# Side-chain changes in a minibinder against an Actinoplanes helix-turn-helix protein

The target, a helix-turn-helix domain-containing protein from an unclassified Actinoplanes (possibly just one domain of it): MSDTTDRSGVDEILTLDEVAKILKIPIGTLRKWRSNSEGPKGFRVGKYVRYRRSAVEQFVSERESKENDL

The starting minibinder, 79 residues long: SPNEVSPETLALIKENVKDPEARREIISIVADYVSKYSPLILYRAARRAFRKVKKAGIKDPDKFVDKFDKEFEKELAKN

Co-folded model of the target and the binder:
Amino acid sequence: MSDTTDRSGVDEILTLDEVAKILKIPIGTLRKWRSNSEGPKGFRVGKYVRYRRSAVEQFVSERESKENDL
Amino acid sequence: SPNEVSPETLALIKENVKDPEARREIISIVADYVSKYSPLILYRAARRAFRKVKKAGIKDPDKFVDKFDKEFEKELAKN
């Protein structure tokens, strides 16, 4: 039985354009990251690329942690 | 922003890209270069990139945008 979303709502599904806007980076940069298996983890729904908000948040948290290592 | 792309280049993009999500992404890709290149250079590079992508026969919108991005950057590098 797969785990469900928490009771506060579903883990939001974002388009590639929306993720680029959230991260404040060019779409081309996000696409290059995806090609290199870098950046937030995405998945396909049919022919379209989608991201869970949690994957974007995890990516941001990871980058914050790396900056604190200085 | 998308509103800085010339009307001629917007028309070219609309003519070549019917998928709404792919269209928004391609407009944004071109918009990232409006401060670096003239409208004519952007138009010609986009036109040439579309020719390459269409010749490749790519129907998947995600792969279409990826190919456009790569070909567009190659065309811009010639200037």

The site on the target took in helical residues (L16, D17, I27, G28, R31, K32, R34), strand residues (R44, Y48, V49, R50) and loop residues (T15, P26, K47). The binder met it with helices 2 and 4 and nearby loops. All structures and outcomes here were computed, with each design judged at its modelled interface, and none was measured.

## R24S and D69Q

In the starting design, binder R24 in helix 2 formed a salt bridge with target D17, and binder D69 in helix 4 formed one with target K32. With both replaced, the model rated the variant more likely to bind, and it became the running best.

S24 had no lasting contact, while Q69 lay against target G28 and hydrogen-bonded to its backbone. Glycine leaves the backbone accessible, which may suit an amide, but neither change was tested alone.

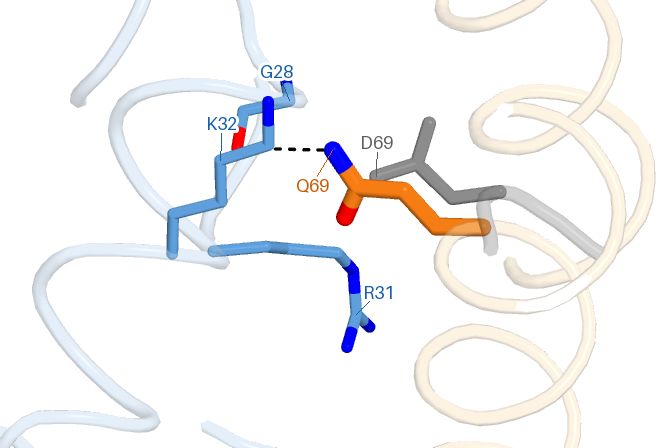
D69Q near target G28, R31 and K32, with the old side chain gray, the new one orange and target residues blue. These views use one predicted model apiece and draw its polar contacts as dashes; the text follows the consensus of the predictions, so the two can differ.

## D62E

Binder D62, in helix 4, had salt bridges to target R31 and R44, a backbone hydrogen bond to R31 and packing against V49. Glutamate here was predicted to make binding more likely, and the change was kept.

E62 traded the R31 salt bridge for one with target R34 and retained the rest. The extra methylene may have placed the carboxylate more comfortably among the arginines.

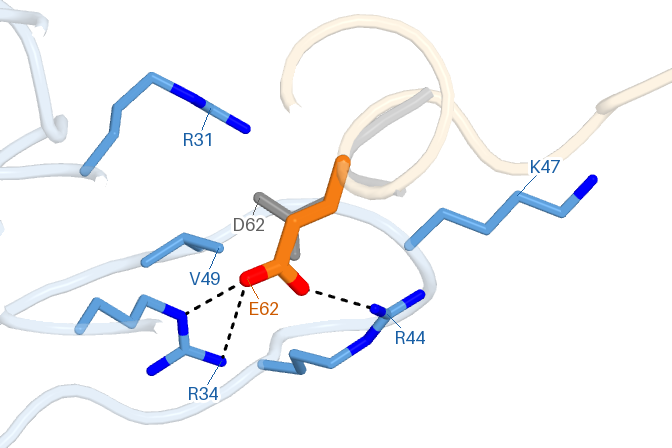
D62E with target R31, R34, R44, K47 and V49.

## D32K

Binder D32, in helix 2, rested against target P26. The lysine variant was far less likely to bind, by the model, and was dropped.

No reliable binding mode emerged. Target I27 and G28 begin a helix, where exposed backbone NH groups generally welcome a carboxylate, so a positive charge was probably a poor match.

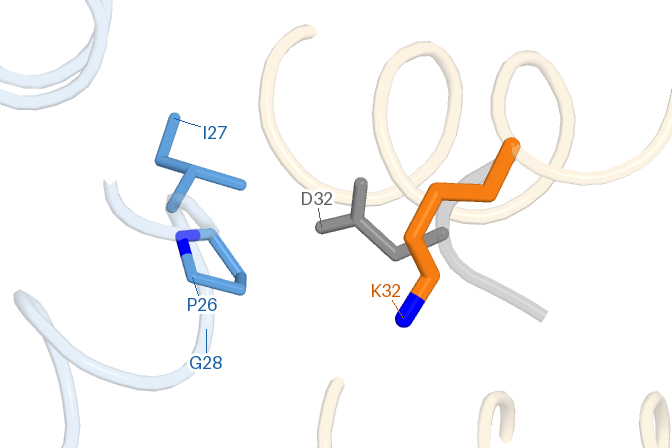
D32K beside target P26, I27 and G28.

## E15K, I27V, E62N and Q69F

Binder E15 (helix 1) and I27 (helix 2) had no stable target contacts. Binder E62 paired with target R34 and R44, and Q69 bonded to the target G28 backbone. Together, these changes made predicted binding much less likely and were discarded.

Binder K15 and V27 stayed out of contact. N62 hydrogen-bonded to target R31 but lacked the salt bridges, and F69 packed against target G28 and K32 without a hydrogen bond. Binder I29 and D32 gained contacts with target I27, apparently too little to offset the polar losses, though no single change could be blamed.

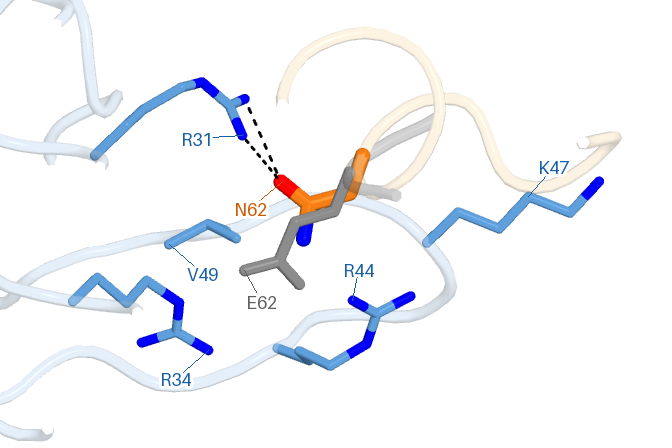
E62N among target R31, R34, R44, K47 and V49.

## E62P

Besides its salt bridges, binder E62 made a backbone hydrogen bond to target R31 and touched V49. Proline left the design far less likely to bind in the model, so E62 stayed.

The complex could not be placed with confidence. Proline has neither a charge nor a backbone NH, and directly after binder P61 it may also have distorted the start of helix 4.

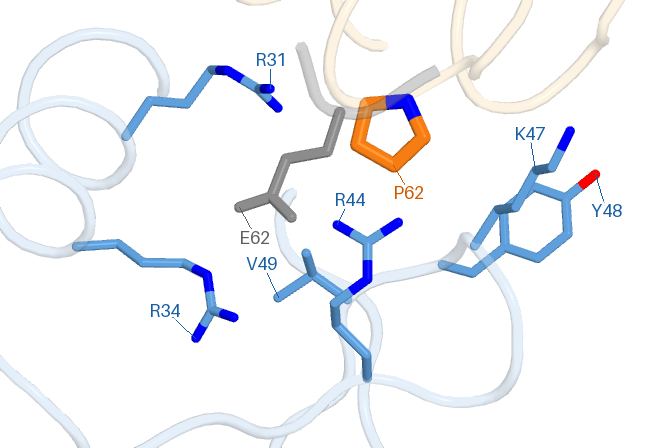
E62P with target R31, R34, R44, K47, Y48 and V49.

## E25F

Binder E25, in helix 2, leaned on target I27 and formed a salt bridge with R31. The model judged the phenylalanine variant much less likely to bind, and it was set aside.

Its position on the target was uncertain. A ring could in principle cover isoleucine, but it cannot balance arginine's charge and may have been too bulky.

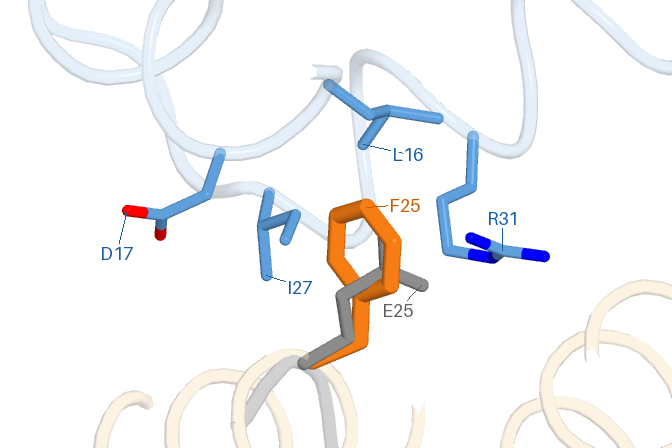
E25F laid onto the earlier design's pose, with target L16, D17, I27 and R31.

## V34P and E62D

Binder V34, in helix 2, made no consistent target contact, while E62 bridged to target R34 and R44. This variant was about as likely to bind as the running best, by the model, and did not replace it.

Binder P34 remained off the interface. D62 reached target R31, R34 and R44 and still touched V49. This suggests that the charge mattered more than the side-chain length, although the accompanying proline blurred the comparison.

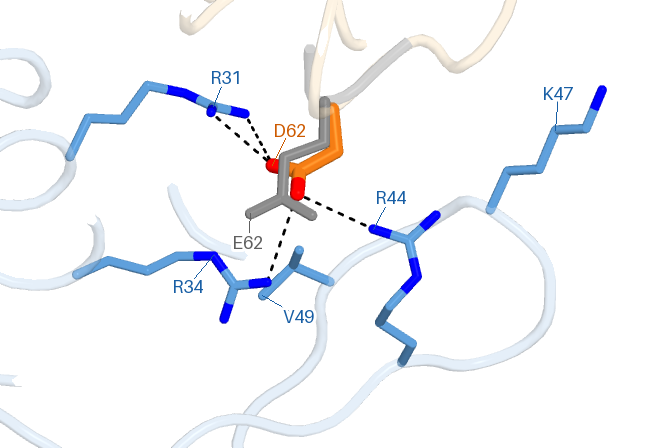
E62D alongside target R31, R34, R44, K47 and V49.

## D60W and P61K

Binder D60, in a loop, paired with target R44, and P61 at the start of helix 4 sat against target K47 and Y48. The computed likelihood of binding fell steeply, and neither change was kept.

No dependable pose was found. The pair removed an acid and a compact, rigid ring while adding bulk and positive charge beside basic target residues. Either change could have been responsible.

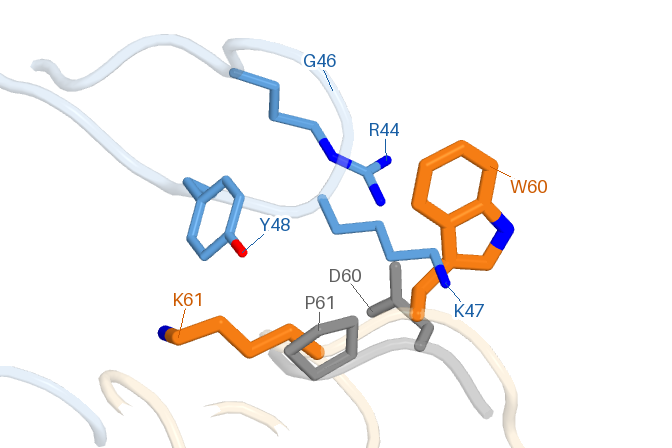
P61K and D60W near target R44, G46, K47 and Y48.

## Q69E

Binder Q69 touched target G28 and hydrogen-bonded to its backbone. Swapping amide for acid made the design far less likely to bind, according to the model, so glutamine remained.

The model settled on no clear arrangement. Glutamate cannot donate a hydrogen bond as glutamine does, and might have pressed its charge against a backbone carbonyl. The shorter D69 had been accommodated at the start, so charge alone seems an incomplete explanation.

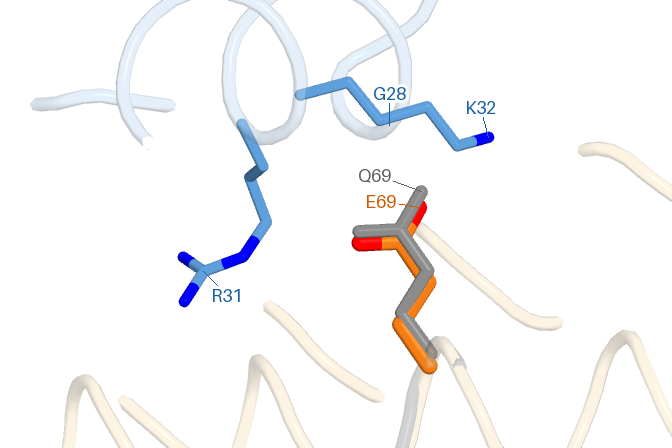
Q69E next to target G28, R31 and K32.

## E21R

Binder E21, in helix 2, lay against target Y48 and formed a salt bridge with R50. With arginine, binding was predicted to be much less likely, and the variant was rejected.

There was no trustworthy complex to inspect, but the reversal presumably turned attraction to target R50 into repulsion.

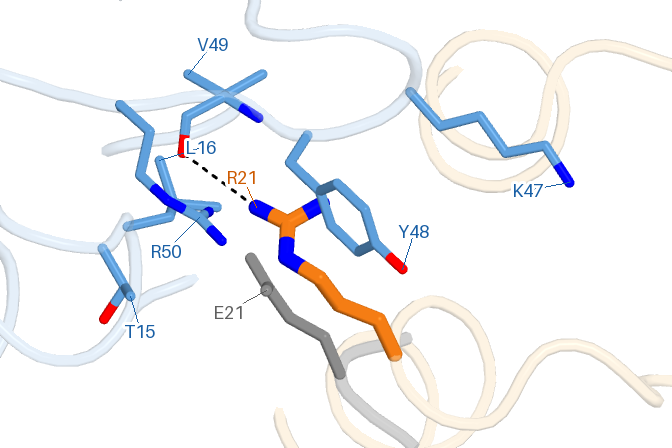
E21R with target T15, L16, K47, Y48, V49 and R50.

## S28G, D32Y, D60N and Q69S

Binder S28, in helix 2, only grazed target D17 and I27. Binder D32, D60 and Q69 contacted target P26, R44 and G28, respectively. The combination was far less likely to bind, by the model, and went no further.

It lacked a well-defined pose. Losing two acids and shortening residue 69 could all have contributed, but their effects could not be separated.

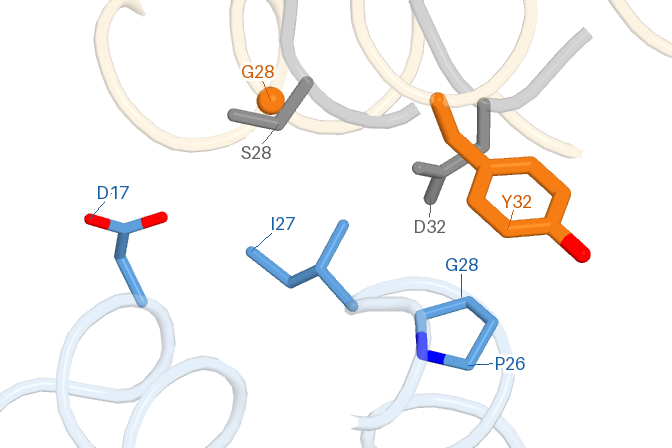
D32Y and S28G near target D17, P26, I27 and G28.

## I29Y

Binder I29, in helix 2, just brushed target I27 and R31. Tyrosine sharply lowered the modelled chance of binding and was not retained.

Y29 packed against target G28 instead, and binder P61 lost its contact with target Y48. The large ring may have shifted the binder enough to disturb the other end of the interface.

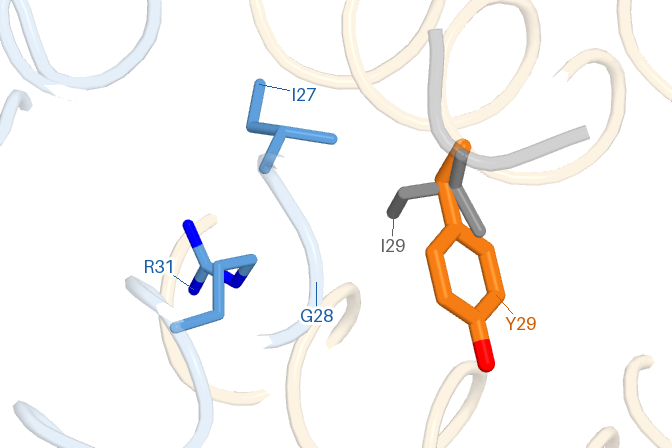
I29Y beside target I27, G28 and R31.

## I29L

The running best still had binder I29 in marginal contact with target I27 and R31. The leucine variant was more likely to bind, by the model, and took over as the running best.

L29 packed properly against both. Binder S28 also gained a hydrogen bond to target D17 and packing against I27, while binder D32 bonded to the target I27 backbone. Leucine branches farther from the backbone than isoleucine, which probably let it fill the space without tyrosine's bulk.

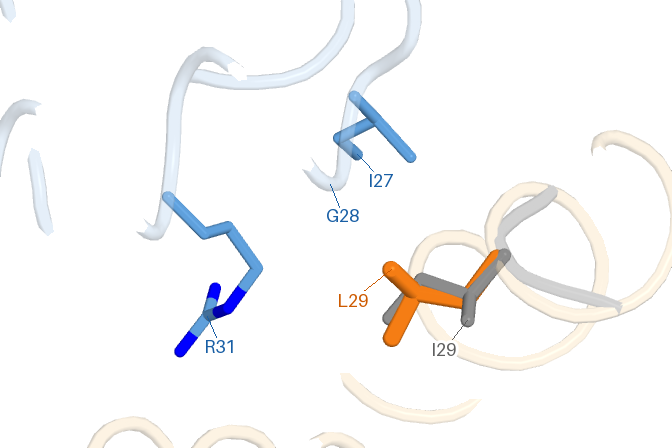
I29L with target I27, G28 and R31.

## A22P, S28G, R44K and F50L

Binder S28 now hydrogen-bonded to target D17 and touched I27. Binder A22 (helix 2), R44 and F50 (both helix 3) had no persistent target contacts. The model found this set more likely to bind, and all four changes were carried forward.

Binder P22 skimmed target Y48, binder G28 skimmed target I27, and binder K44 and L50 stayed clear. Binder S24 picked up the hydrogen bond to target D17, and binder D32 gained one to the target G28 backbone. Helix 2 may have seated more closely, though no change could be credited individually.

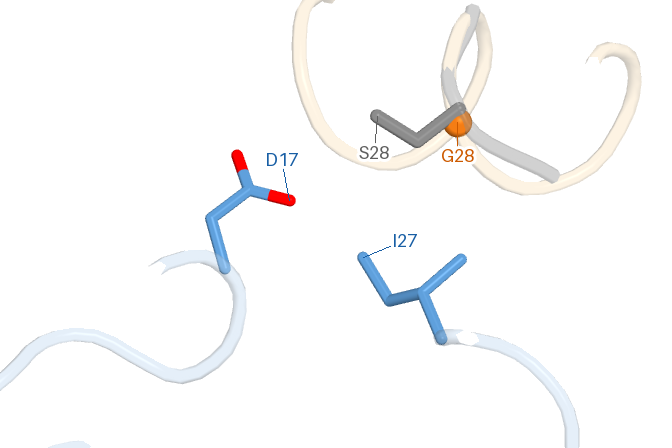
S28G near target D17 and I27.

## E62Q

Binder E62 packed against target R34 and V49 and held its salt bridges to R34 and R44. Glutamine made the design far less likely to bind in the prediction, so it was dropped.

Q62 hydrogen-bonded to target R31 and the K47 backbone and still touched V49, but the salt bridges were gone. Since the two side chains are nearly the same size, negative charge was probably what this arginine cluster needed.

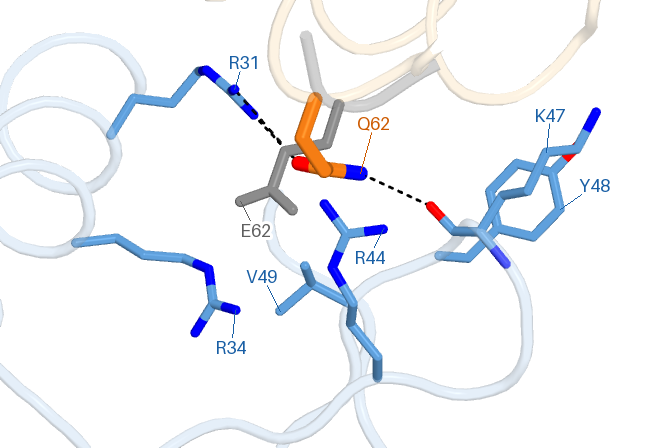
E62Q among target R31, R34, R44, K47, Y48 and V49.

## D60L and D66F

Binder D60 paired with target R44, and binder D66, in helix 4, with target R31. The variant came out much less likely to bind, by the model, and both aspartates stayed.

L60 hardly reached target R44 and K47, and F66 lay against target S35. Binder L29 lost its packing on target R31, and E62 its backbone hydrogen bond to that residue. Greasy side chains seemed poor substitutes for these salt bridges, at least in combination.

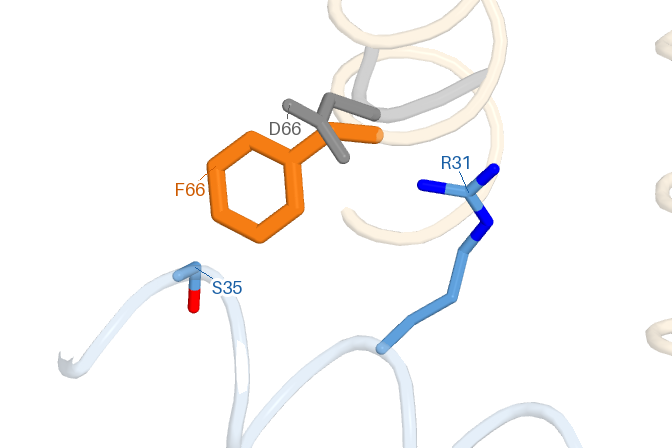
D66F with target R31 and S35.

## A31K

Binder A31, in helix 2, had no regular contact with the target. Lysine left the predicted likelihood of binding essentially unchanged, and the running best stood.

Binder K31 made no lasting contact either, so its charge was probably too far from the target to matter.

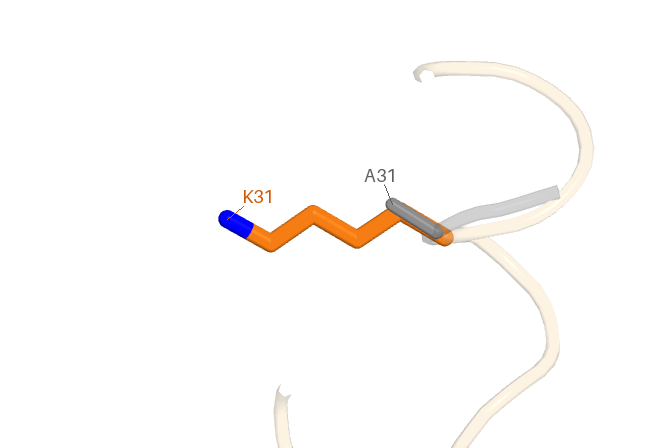
A31K, with no target residue close enough to be drawn.

## S24R, L29I, E62N and Q69K

Binder S24 bonded to target D17, L29 packed against target I27 and R31, and E62 paired with target R34 and R44. Binder Q69 bonded to the target G28 backbone and touched K32. By the model, replacing all four made binding far less likely, and the variant was discarded.

No convincing pose remained. Losing the acid at 62 and leucine at 29 fitted the earlier results, and lysine at 69 may have repelled target K32, but the causes were entangled.

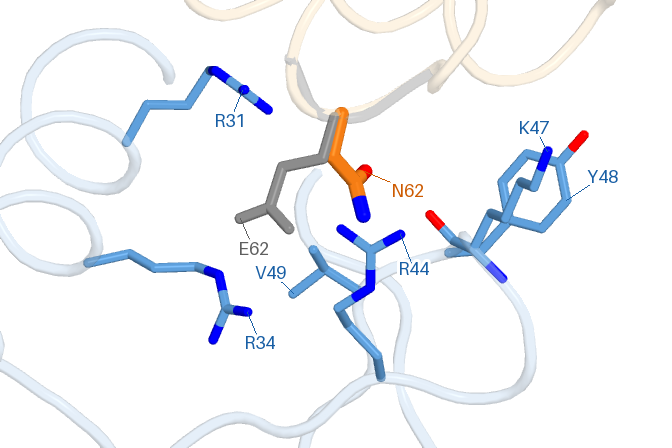
E62N laid onto the earlier design's pose, with target R31, R34, R44, K47, Y48 and V49.

## The best design

The best design overall: SPNEVSPETLALIKENVKDPEPRSEIIGLVADYVSKYSPLILYKAARRALRKVKKAGIKDPEKFVDKFQKEFEKELAKN

It carried A22P, R24S, S28G, I29L, R44K, F50L, D62E and D69Q. The model gave it a confident interface and rated it far more likely to bind than the starting design.

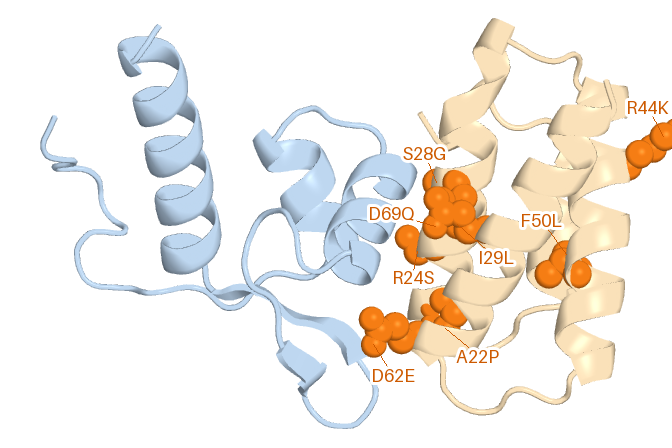
The whole final complex, with the target pale blue, the binder pale orange and side chains that differ from the start as orange spheres.

## What this target wants from a binder

The predictions favor acids facing the target's arginines: binder E21 at target R50, E25 at R31, and a carboxylate at binder 62 between R34 and R44. Binder D60 and D66 added salt bridges to target R44 and R31, but were only changed in combinations.

Around target P26, I27 and G28, the model favors leucine at binder 29 for packing, with aspartate at 32 and glutamine at 69 for backbone hydrogen bonds. Binder S24 bonded to target D17, and P61 packed against target K47 and Y48, though neither was tested alone. Binder D19 on target Y48, V65 on R31 and E73 on K32 completed the interface and were never varied.

The predictions argue against positive charge at binder 21 or 32, aromatic rings at 25 or 29, and an amide or proline at 62. They also disfavor glutamate at 69, so even on this basic surface an acid has to suit its immediate surroundings.